# Mutating an antibody Fv against a KEOPS complex subunit

The target is a KEOPS complex subunit from Candidatus Bathyarchaeota, or possibly one domain of it.

Target sequence: MQAKIHLNYLNEKTAEAIAQAVSPDNFKTPPGLHISTVRVNNRVITEIECDGKLSTFTATIDDLLFSASTAEKTVRTVKKF

Starting Fv, numbered sequentially along each chain: VH: QVQLQESGPGLVKPSETLSLTCTVSGFSVSNYKGHWVRQAPGKGLEWLGVITPSGDTHYNTPFTSRLTISVDTSKNQFSLKLSSVTAADTAVYYCARDEQLGELHWGQGTLVTVSS VL: EIVLTQSPDFQSVTPKEKVTITCRASQSGDGITHWYQQKPDQSPKLLIKHVTQLESGIPSRFSGSGSGTDFTLTINSLEAEDAATYYCQQYEDYRATFGQGTKLEIK

Co-folded model of the target and the binder:
């Protein structure tokens, strides 16, 4: 099972903050789950490969999107200061 | 400390199968994609294919009928077989670790000559 | 299928000058661009990853930029040791594609 996720942002600083927040280093990855995340300009690109269960695959996507949403809220809060 | 080393016969006869092994250390083949790239003498880089940690393969279109890439996790190796070789397959063959979305870190390369 | 066309194919350059190498993709897509340096009888060496990121140990005179179909490698003040062949590469959906290469010579 394979997925590619693109997150687009208005600027590179926001994209960098999101890429760091959703970095594979921040997740516990079981055997058979492989995640790569990079920032390219204003985009955050994640590639996921899973040879395990569909439930593990979908949970991983959900966790990534939750982390990105949380980081987006944090970036907006810091900008007000 | 991360290393990739290509190995195999330096000379292969026409119509036979070219077989190479990439032995890796400092990382596990089960955690990274492995690529094969070749370079004919005096020519540019030509991507051959990739194997993913799950064992899925993607081949460059001209090679789909002749190329097999495989992985052996117990030996920490991935391998290339190119069937029905001709003099046009004479090249330096590189294995490479895909660190992150096509970021390649290369082995030393091994020259394979196809000749009678 | 993406084709990468580099420009120029060859350039003879005086030390300390700025060098610009371009890489044009045949179509706009989600490809991620990397740049490699290859000296004679050596393996390719990663210079720039993910369009703009300098690889560890690479001199700051190297930089990368671009988006869409047009990508650029810049050497801000050429050194004699920079004589080599340079390749752009794109990665998309497990596949890699290389440009034809740009050979730089010192003169």
């Amino acid at each position: 099972m394979q997925a590619k996720i693109h997150l687009n942002y208005l600027n590179e600083k926001t994209a960098e903050a999101i890429a760091q927040a959703v970095s594979p280093d921040n997740f516990k990855t079981p055997p058979g789950l492989h995640i790569s995340t990079v920032r390219v300009n204003n985009r955050v690109i994640t590639e996921i490969e899973c040879d395990g269960k569909l439930s593990t695959f979908t949970a991983t996507i959900d966790d990534l999107l939750f982390s990105a949403s949380t980081a987006e809220k944090t970036v907006r809060t810091v900008k007000k200061f | 400390q991360v290393q990739l080393q290509e190995s195999g016969p330096g000379l292969v006869k026409p119509s036979e199968t070219l077989s190479l092994t990439c032995t890796v250390s400092g990382f596990s083949v089960s955690n990274y994609k492995g690529h094969w790239v070749r370079q004919a003498p005096g020519k540019g880089l030509e991507w051959l294919g990739v194997i993913t940690p799950s064992g899925d393969t993607h081949y460059n279109t001209p090679f789909t009928s002749r190329l097999t890439i495989s992985v052996d996790t117990s030996k920490n190796q991935f391998s290339l077989k190119l069937s029905s070789v001709t003099a046009a397959d004479t090249a330096v063959y590189y294995c490479a670790r895909d660190e992150q979305l096509g970021e390649l870190h290369w082995g030393q390369g091994t020259l394979v000559t196809v000749s009678s | 299928e993406i084709v990468l066309t580099q420009s120029p194919d060859f350039q003879s350059v005086t030390p300390k000058e700025k060098v610009t190498i371009t890489c044009r993709a045949s179509q706009s897509g989600d490809g991620i661009t990397h740049w490699y340096q290859q000296k004679p009888d050596q393996s390719p060496k990663l210079l720039i990853k993910h369009v703009t990121q300098l690889e560890s140990g690479i001199p700051s005179r190297f930089s990368g930029s671009g988006s869409g179909t047009d990508f650029t490698l810049t050497i801000n003040s050429l050194e004699a040791e920079d004589a080599a062949t340079y390749y752009c590469q794109q990665y998309e959906d497990y596949r890699a594609t290389f440009g034809q290469g740009t050979k730089l010579e010192i003169k």

All structures here are generated by a model, and every effect on binding is predicted from them rather than measured.

## CDR-L2 and CDR-H1 at the rim

The first step is light-chain T52L, in CDR-L2, where the threonine only grazes target R39 and N41. The predicted grip of the T52L variant on the target loosens sharply. The model no longer places the antibody with confidence, so there are no new contacts to read. The threonine's faint contacts do not explain so large a loss, though a bulkier leucine may disturb the loop. The starting design remains the incumbent, the best design so far.

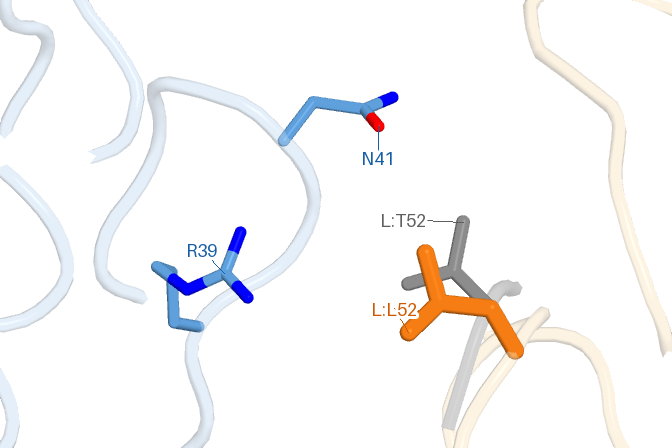
Light-chain T52L is shown beside target R39 and N41, with the old side chain in gray, the new one in orange and the target's residues in blue. In every panel, a dashed line is a polar contact in that particular model; only those that persist from model to model count as bonds in the text.

Heavy-chain N31S changes a CDR-H1 asparagine that brushes target H34. The N31S variant is predicted to leave this binder about as able to bind the target as before. Serine brushes H34 just as lightly, which suggests that neither side chain contributes much. The incumbent keeps its asparagine.

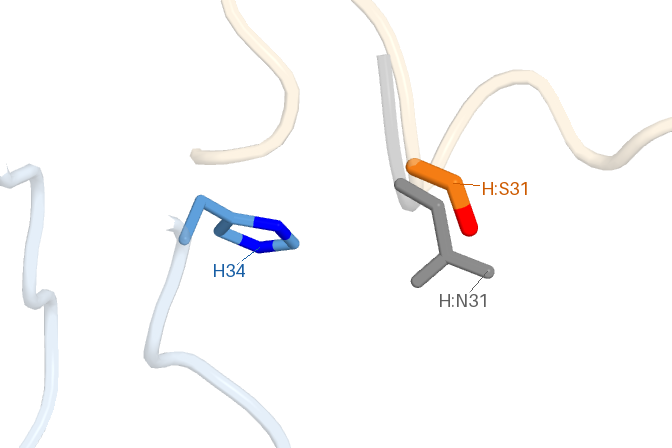
Heavy-chain N31S is shown beside target H34.

## Facing the strand that carries target I45 and E47

Light-chain I32Y replaces a CDR-L1 isoleucine that rests against target V40 and I45. Predicted affinity for the I32Y variant goes down steeply, and no reliable binding arrangement emerges. Isoleucine probably suits this small aliphatic patch in a way that a long aromatic side chain with a polar tip cannot. The mutation is dropped.

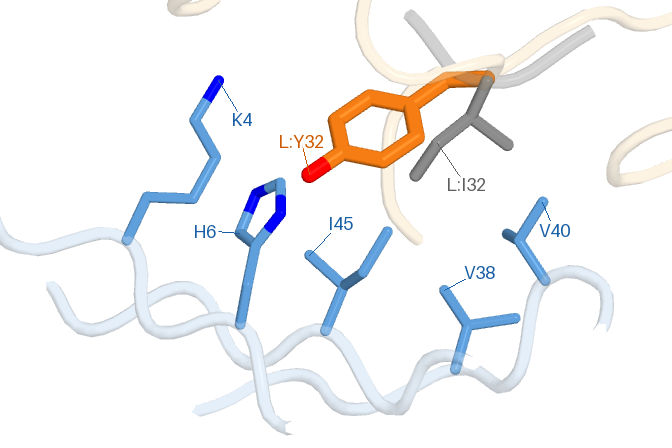
Light-chain I32Y is shown with target K4, H6, V38, V40 and I45.

The next step, heavy-chain L101W, changes the CDR-H3 leucine nestled among target S36, V38, I45 and E47. The modelled grip of the L101W variant loosens greatly. Its placement on the target becomes uncertain, plausibly because the rigid indole is too broad for the space leucine fills. The incumbent stands.

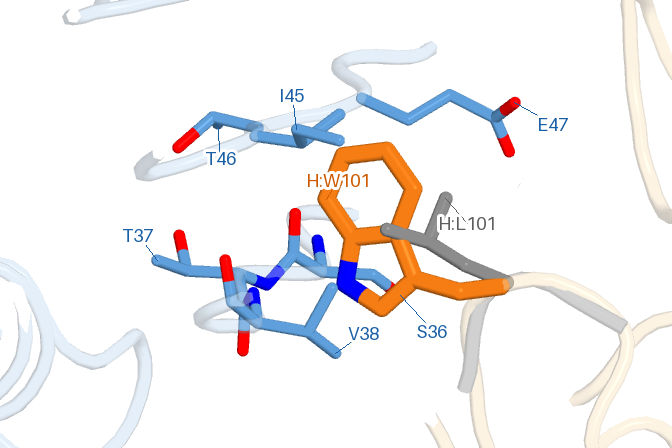
Heavy-chain L101W, laid onto the earlier design's pose, is shown with target S36, T37, V38, I45, T46 and E47.

Light-chain Y91F removes the hydroxyl from a CDR-L3 tyrosine that lies against target E47 and hydrogen-bonds to it. The Y91F variant is expected to leave the antibody far less able to bind, and the model finds no dependable pose for it. Since only the hydroxyl differs, that hydrogen bond is likely to matter: covering a carboxylate without giving it a polar partner is costly. Tyrosine stays.

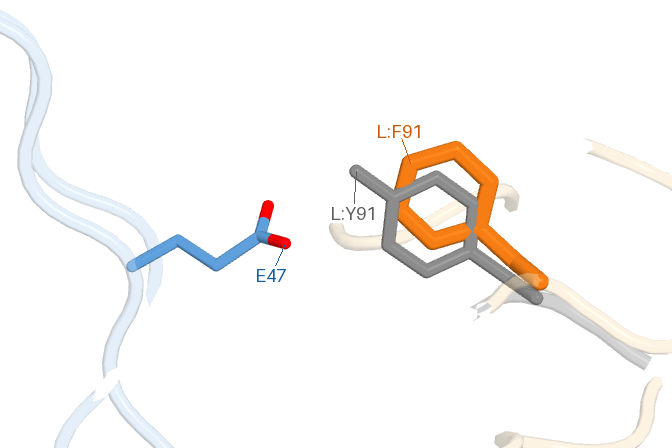
Light-chain Y91F is shown beside target E47.

## Around the target's glutamates, E47 and E49

Heavy-chain D56R reverses a charge in CDR-H2, where the aspartate hydrogen-bonds to target Q2 and sits near the similarly negative target E49. Predicted affinity for the D56R variant goes up. Arginine leans against Q2 without the hydrogen bond and forms no salt bridge in this model, so the gain probably comes from relieving the repulsion with E49. This variant becomes the incumbent.

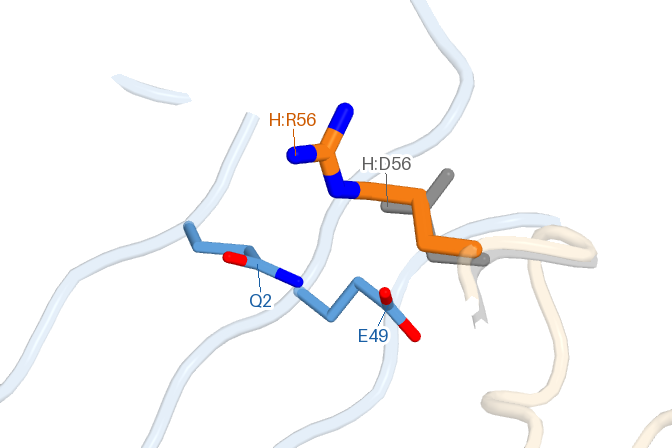
Heavy-chain D56R is shown with target Q2 and E49.

On this new background, heavy-chain L101W is tried again, with the leucine still touching target S36, V38, I45 and E47. The computed grip of the variant loosens drastically. Once more the complex cannot be modelled with confidence, suggesting that a better charge match in CDR-H2 does not make up for excess bulk in CDR-H3. The mutation is discarded.

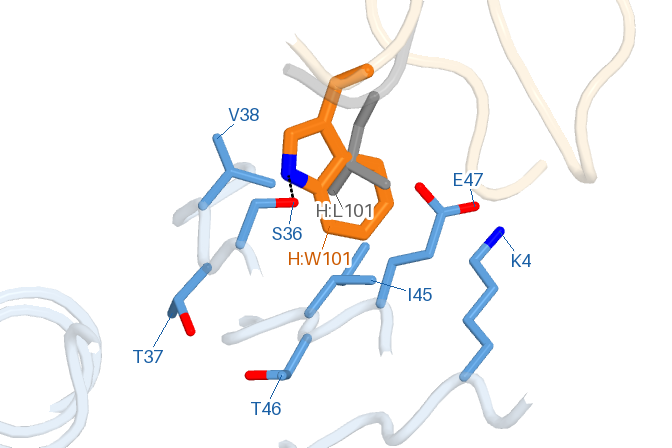
Heavy-chain L101W is shown with target K4, S36, T37, V38, I45, T46 and E47.

Light-chain Y91K puts a positive charge in place of the tyrosine that contacts and hydrogen-bonds to target E47. The Y91K variant is predicted to be less able to bind the target. Lysine does form a salt bridge with E47, but it also comes close to the positive target K4. Elsewhere, heavy-chain T52 loses its hold on target E49, and heavy-chain S54 shifts its hydrogen bond from E49 to target D51, while heavy-chain K33 gains a salt bridge with E49. Repulsion from K4 and the missing ring may outweigh the new pairings. The incumbent is unchanged.

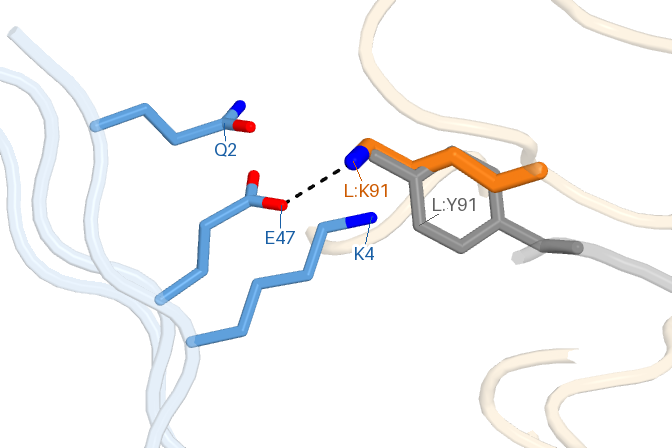
Light-chain Y91K is shown with target Q2, K4 and E47.

Heavy-chain L101M swaps the leucine lying on target S36, V38, I45 and E47 for an unbranched side chain. Predicted affinity for the L101M variant rises. Methionine keeps those contacts and also reaches target T46, while neighbouring heavy-chain Q100 gains a hydrogen bond to S36. A slim, flexible hydrophobic chain seems able to follow this surface where tryptophan cannot. L101M joins D56R in the incumbent.

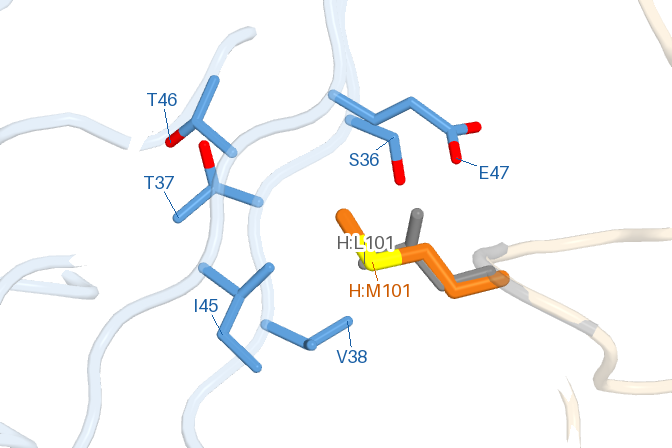
Heavy-chain L101M is shown with target S36, T37, V38, I45, T46 and E47.

## The light chain beside target V38 and V40

Light-chain I32R brings a charge to the position where isoleucine meets target V40 and I45. The predicted grip of the I32R variant weakens severely, and the model cannot settle on a bound arrangement. Taken with the tyrosine result, this suggests that the patch prefers a compact, nonpolar partner to a larger, more polar one. Isoleucine is retained.

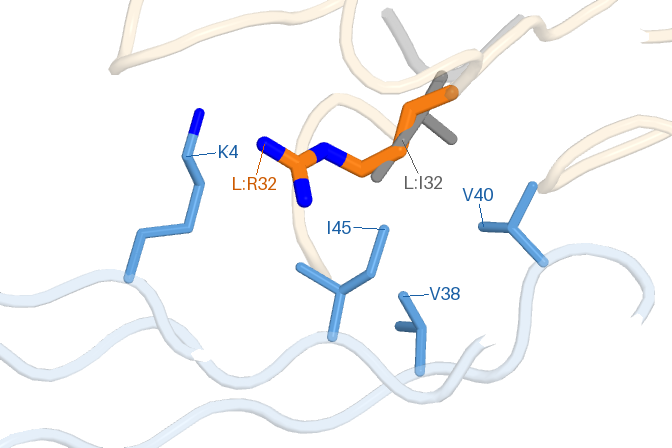
Light-chain I32R is shown with target K4, V38, V40 and I45.

Light-chain H50Q alters a CDR-L2 histidine that sits against target V38. The H50Q variant is expected to leave this binder less able to bind. Glutamine still touches V38, but hydrogen bonds disappear elsewhere: those from heavy-chain Q100 to target S36 and the T37 backbone, and that from the heavy-chain S54 backbone to target E49. The histidine ring may therefore help to position the heavy-chain loops. The incumbent keeps it.

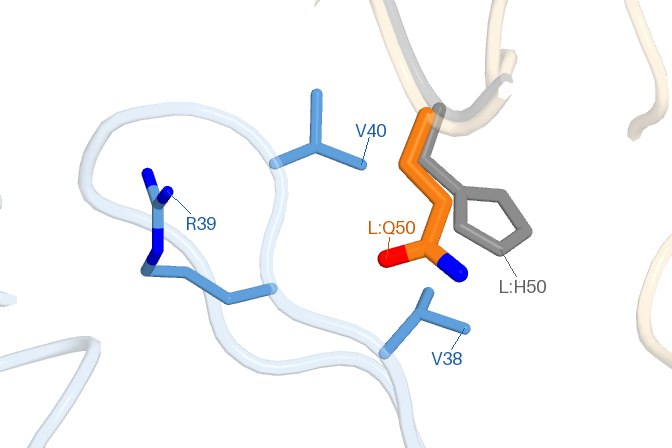
Light-chain H50Q is shown with target V38, R39 and V40.

## CDR-H2 and CDR-L3 along target E47 to D51

Heavy-chain S54L replaces a CDR-H2 serine that touches target E49 and D51 and hydrogen-bonds to E49 through both side chain and backbone. Predicted affinity for the S54L variant goes up. Leucine gives up those bonds but lies across target G32, E49, C50 and D51. Heavy-chain R56 leaves target Q2 to form salt bridges with E49 and D51, and the heavy-chain N31 backbone gains a hydrogen bond to target H34. The benefit probably combines broader packing with these new pairings, so it may depend on the arginine already being present. S54L is carried forward.

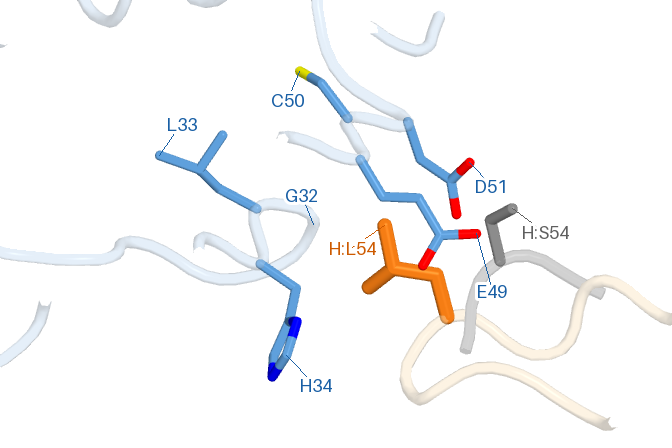
Heavy-chain S54L is shown with target G32, L33, H34, E49, C50 and D51.

Light-chain Y91N substitutes a small amide for the tyrosine whose ring and hydroxyl engage target E47. The modelled grip of the Y91N variant loosens. Asparagine loses E47 and only skims target K4. Light-chain D93 also loses its salt bridge with K4, and light-chain D30 trades its salt bridge with target R43 for a backbone hydrogen bond. Asparagine is probably too short, and the variants at this position together suggest a need for both the ring's reach and a neutral hydrogen-bond donor. The incumbent holds.

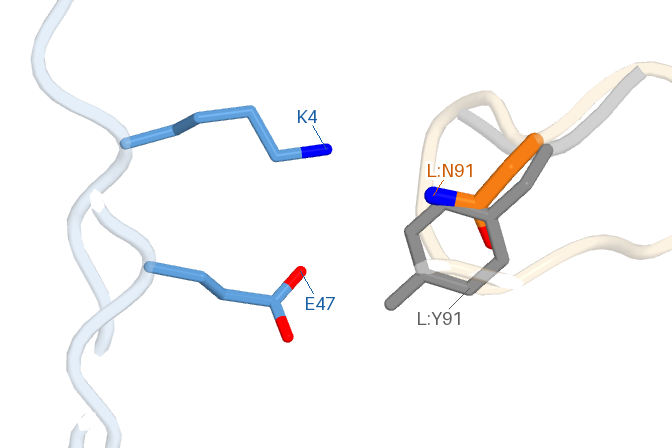
Light-chain Y91N is shown with target K4 and E47.

Heavy-chain G55R adds a side chain to a CDR-H2 glycine that has no lasting contact with the target. The G55R variant is predicted to be about as able to bind as the incumbent. Arginine finds no consistent partner either, so extra positive charge in this loop appears to be of little use by itself. The mutation is not kept.

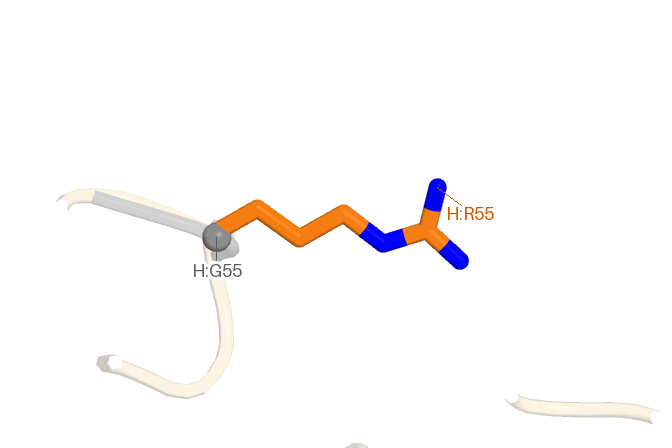
Heavy-chain G55R is shown with no target residue near enough to be drawn.

Heavy-chain L54Y enlarges the leucine that covers target G32, E49, C50 and D51. Predicted affinity for the L54Y variant falls a long way. Tyrosine keeps those contacts, extends to target L33 and H34, and hydrogen-bonds to H34 and the backbones of G32 and L33. Meanwhile, heavy-chain R56 loses its salt bridge with D51 and touches target Q2 again. The ring may displace the arginine, but the contacts alone do not explain the size of the drop. A richer set of contacts is no guarantee of a better prediction, and leucine stays.

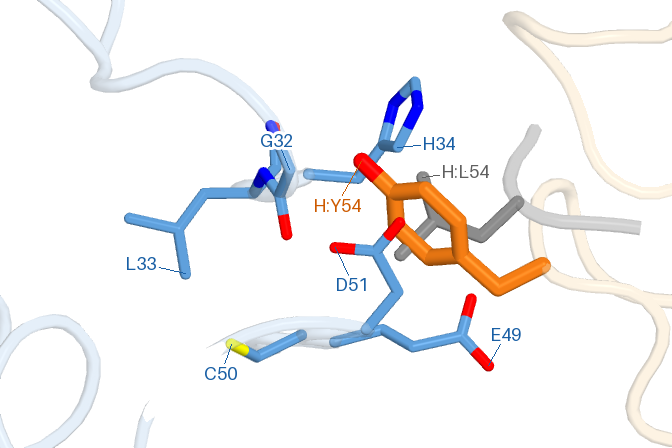
Heavy-chain L54Y is shown with target G32, L33, H34, E49, C50 and D51.

## The interface as a whole

The best design overall carries heavy-chain S54L, D56R and L101M with an unchanged light chain, and it is predicted to bind far better than the start, with a confidently modelled interface.

Final Fv: VH: QVQLQESGPGLVKPSETLSLTCTVSGFSVSNYKGHWVRQAPGKGLEWLGVITPLGRTHYNTPFTSRLTISVDTSKNQFSLKLSSVTAADTAVYYCARDEQMGELHWGQGTLVTVSS VL: EIVLTQSPDFQSVTPKEKVTITCRASQSGDGITHWYQQKPDQSPKLLIKHVTQLESGIPSRFSGSGSGTDFTLTINSLEAEDAATYYCQQYEDYRATFGQGTKLEIK

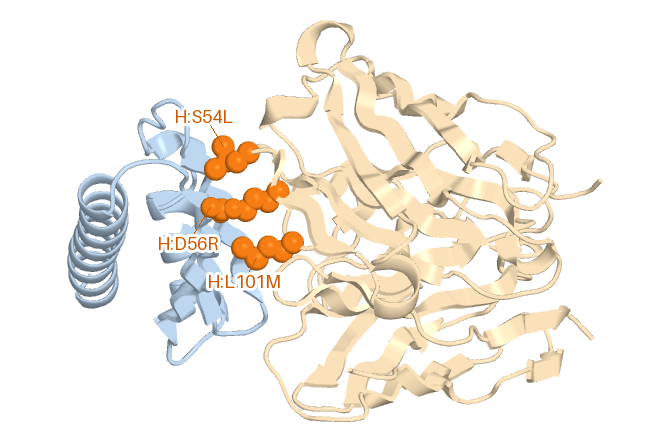
The whole final complex is shown with the target in pale blue, the binder in pale orange and the side chains that differ from the start as orange spheres.

The predictions favor moderately sized hydrophobic side chains against this target's strands. Methionine at heavy-chain 101 spans target S36, V38 and I45 through E47, isoleucine at light-chain 32 meets target V40 and I45, and leucine at heavy-chain 54 covers target G32 and E49 through D51. Histidine is preferred to glutamine at light-chain 50, beside target V38, perhaps because it supports the hydrogen bonds of heavy-chain Q100.

They also favor well-placed partners for the target's acidic residues: tyrosine at light-chain 91 for E47, and arginine at heavy-chain 56 for E49 and D51. Salt bridges from heavy-chain K33 to target E47, from light-chain D30 to target K4 and R43, and from light-chain D93 to K4 complete the modelled charge pattern, although no step tests those positions.

The changes to avoid, by these predictions, are tryptophan at heavy-chain 101, tyrosine at heavy-chain 54, large or charged residues at light-chain 32, and leucine at light-chain 52. The same goes for placing a negative charge beside target E49 or a positive one beside target K4, and for depriving target E47 of the tyrosine hydroxyl.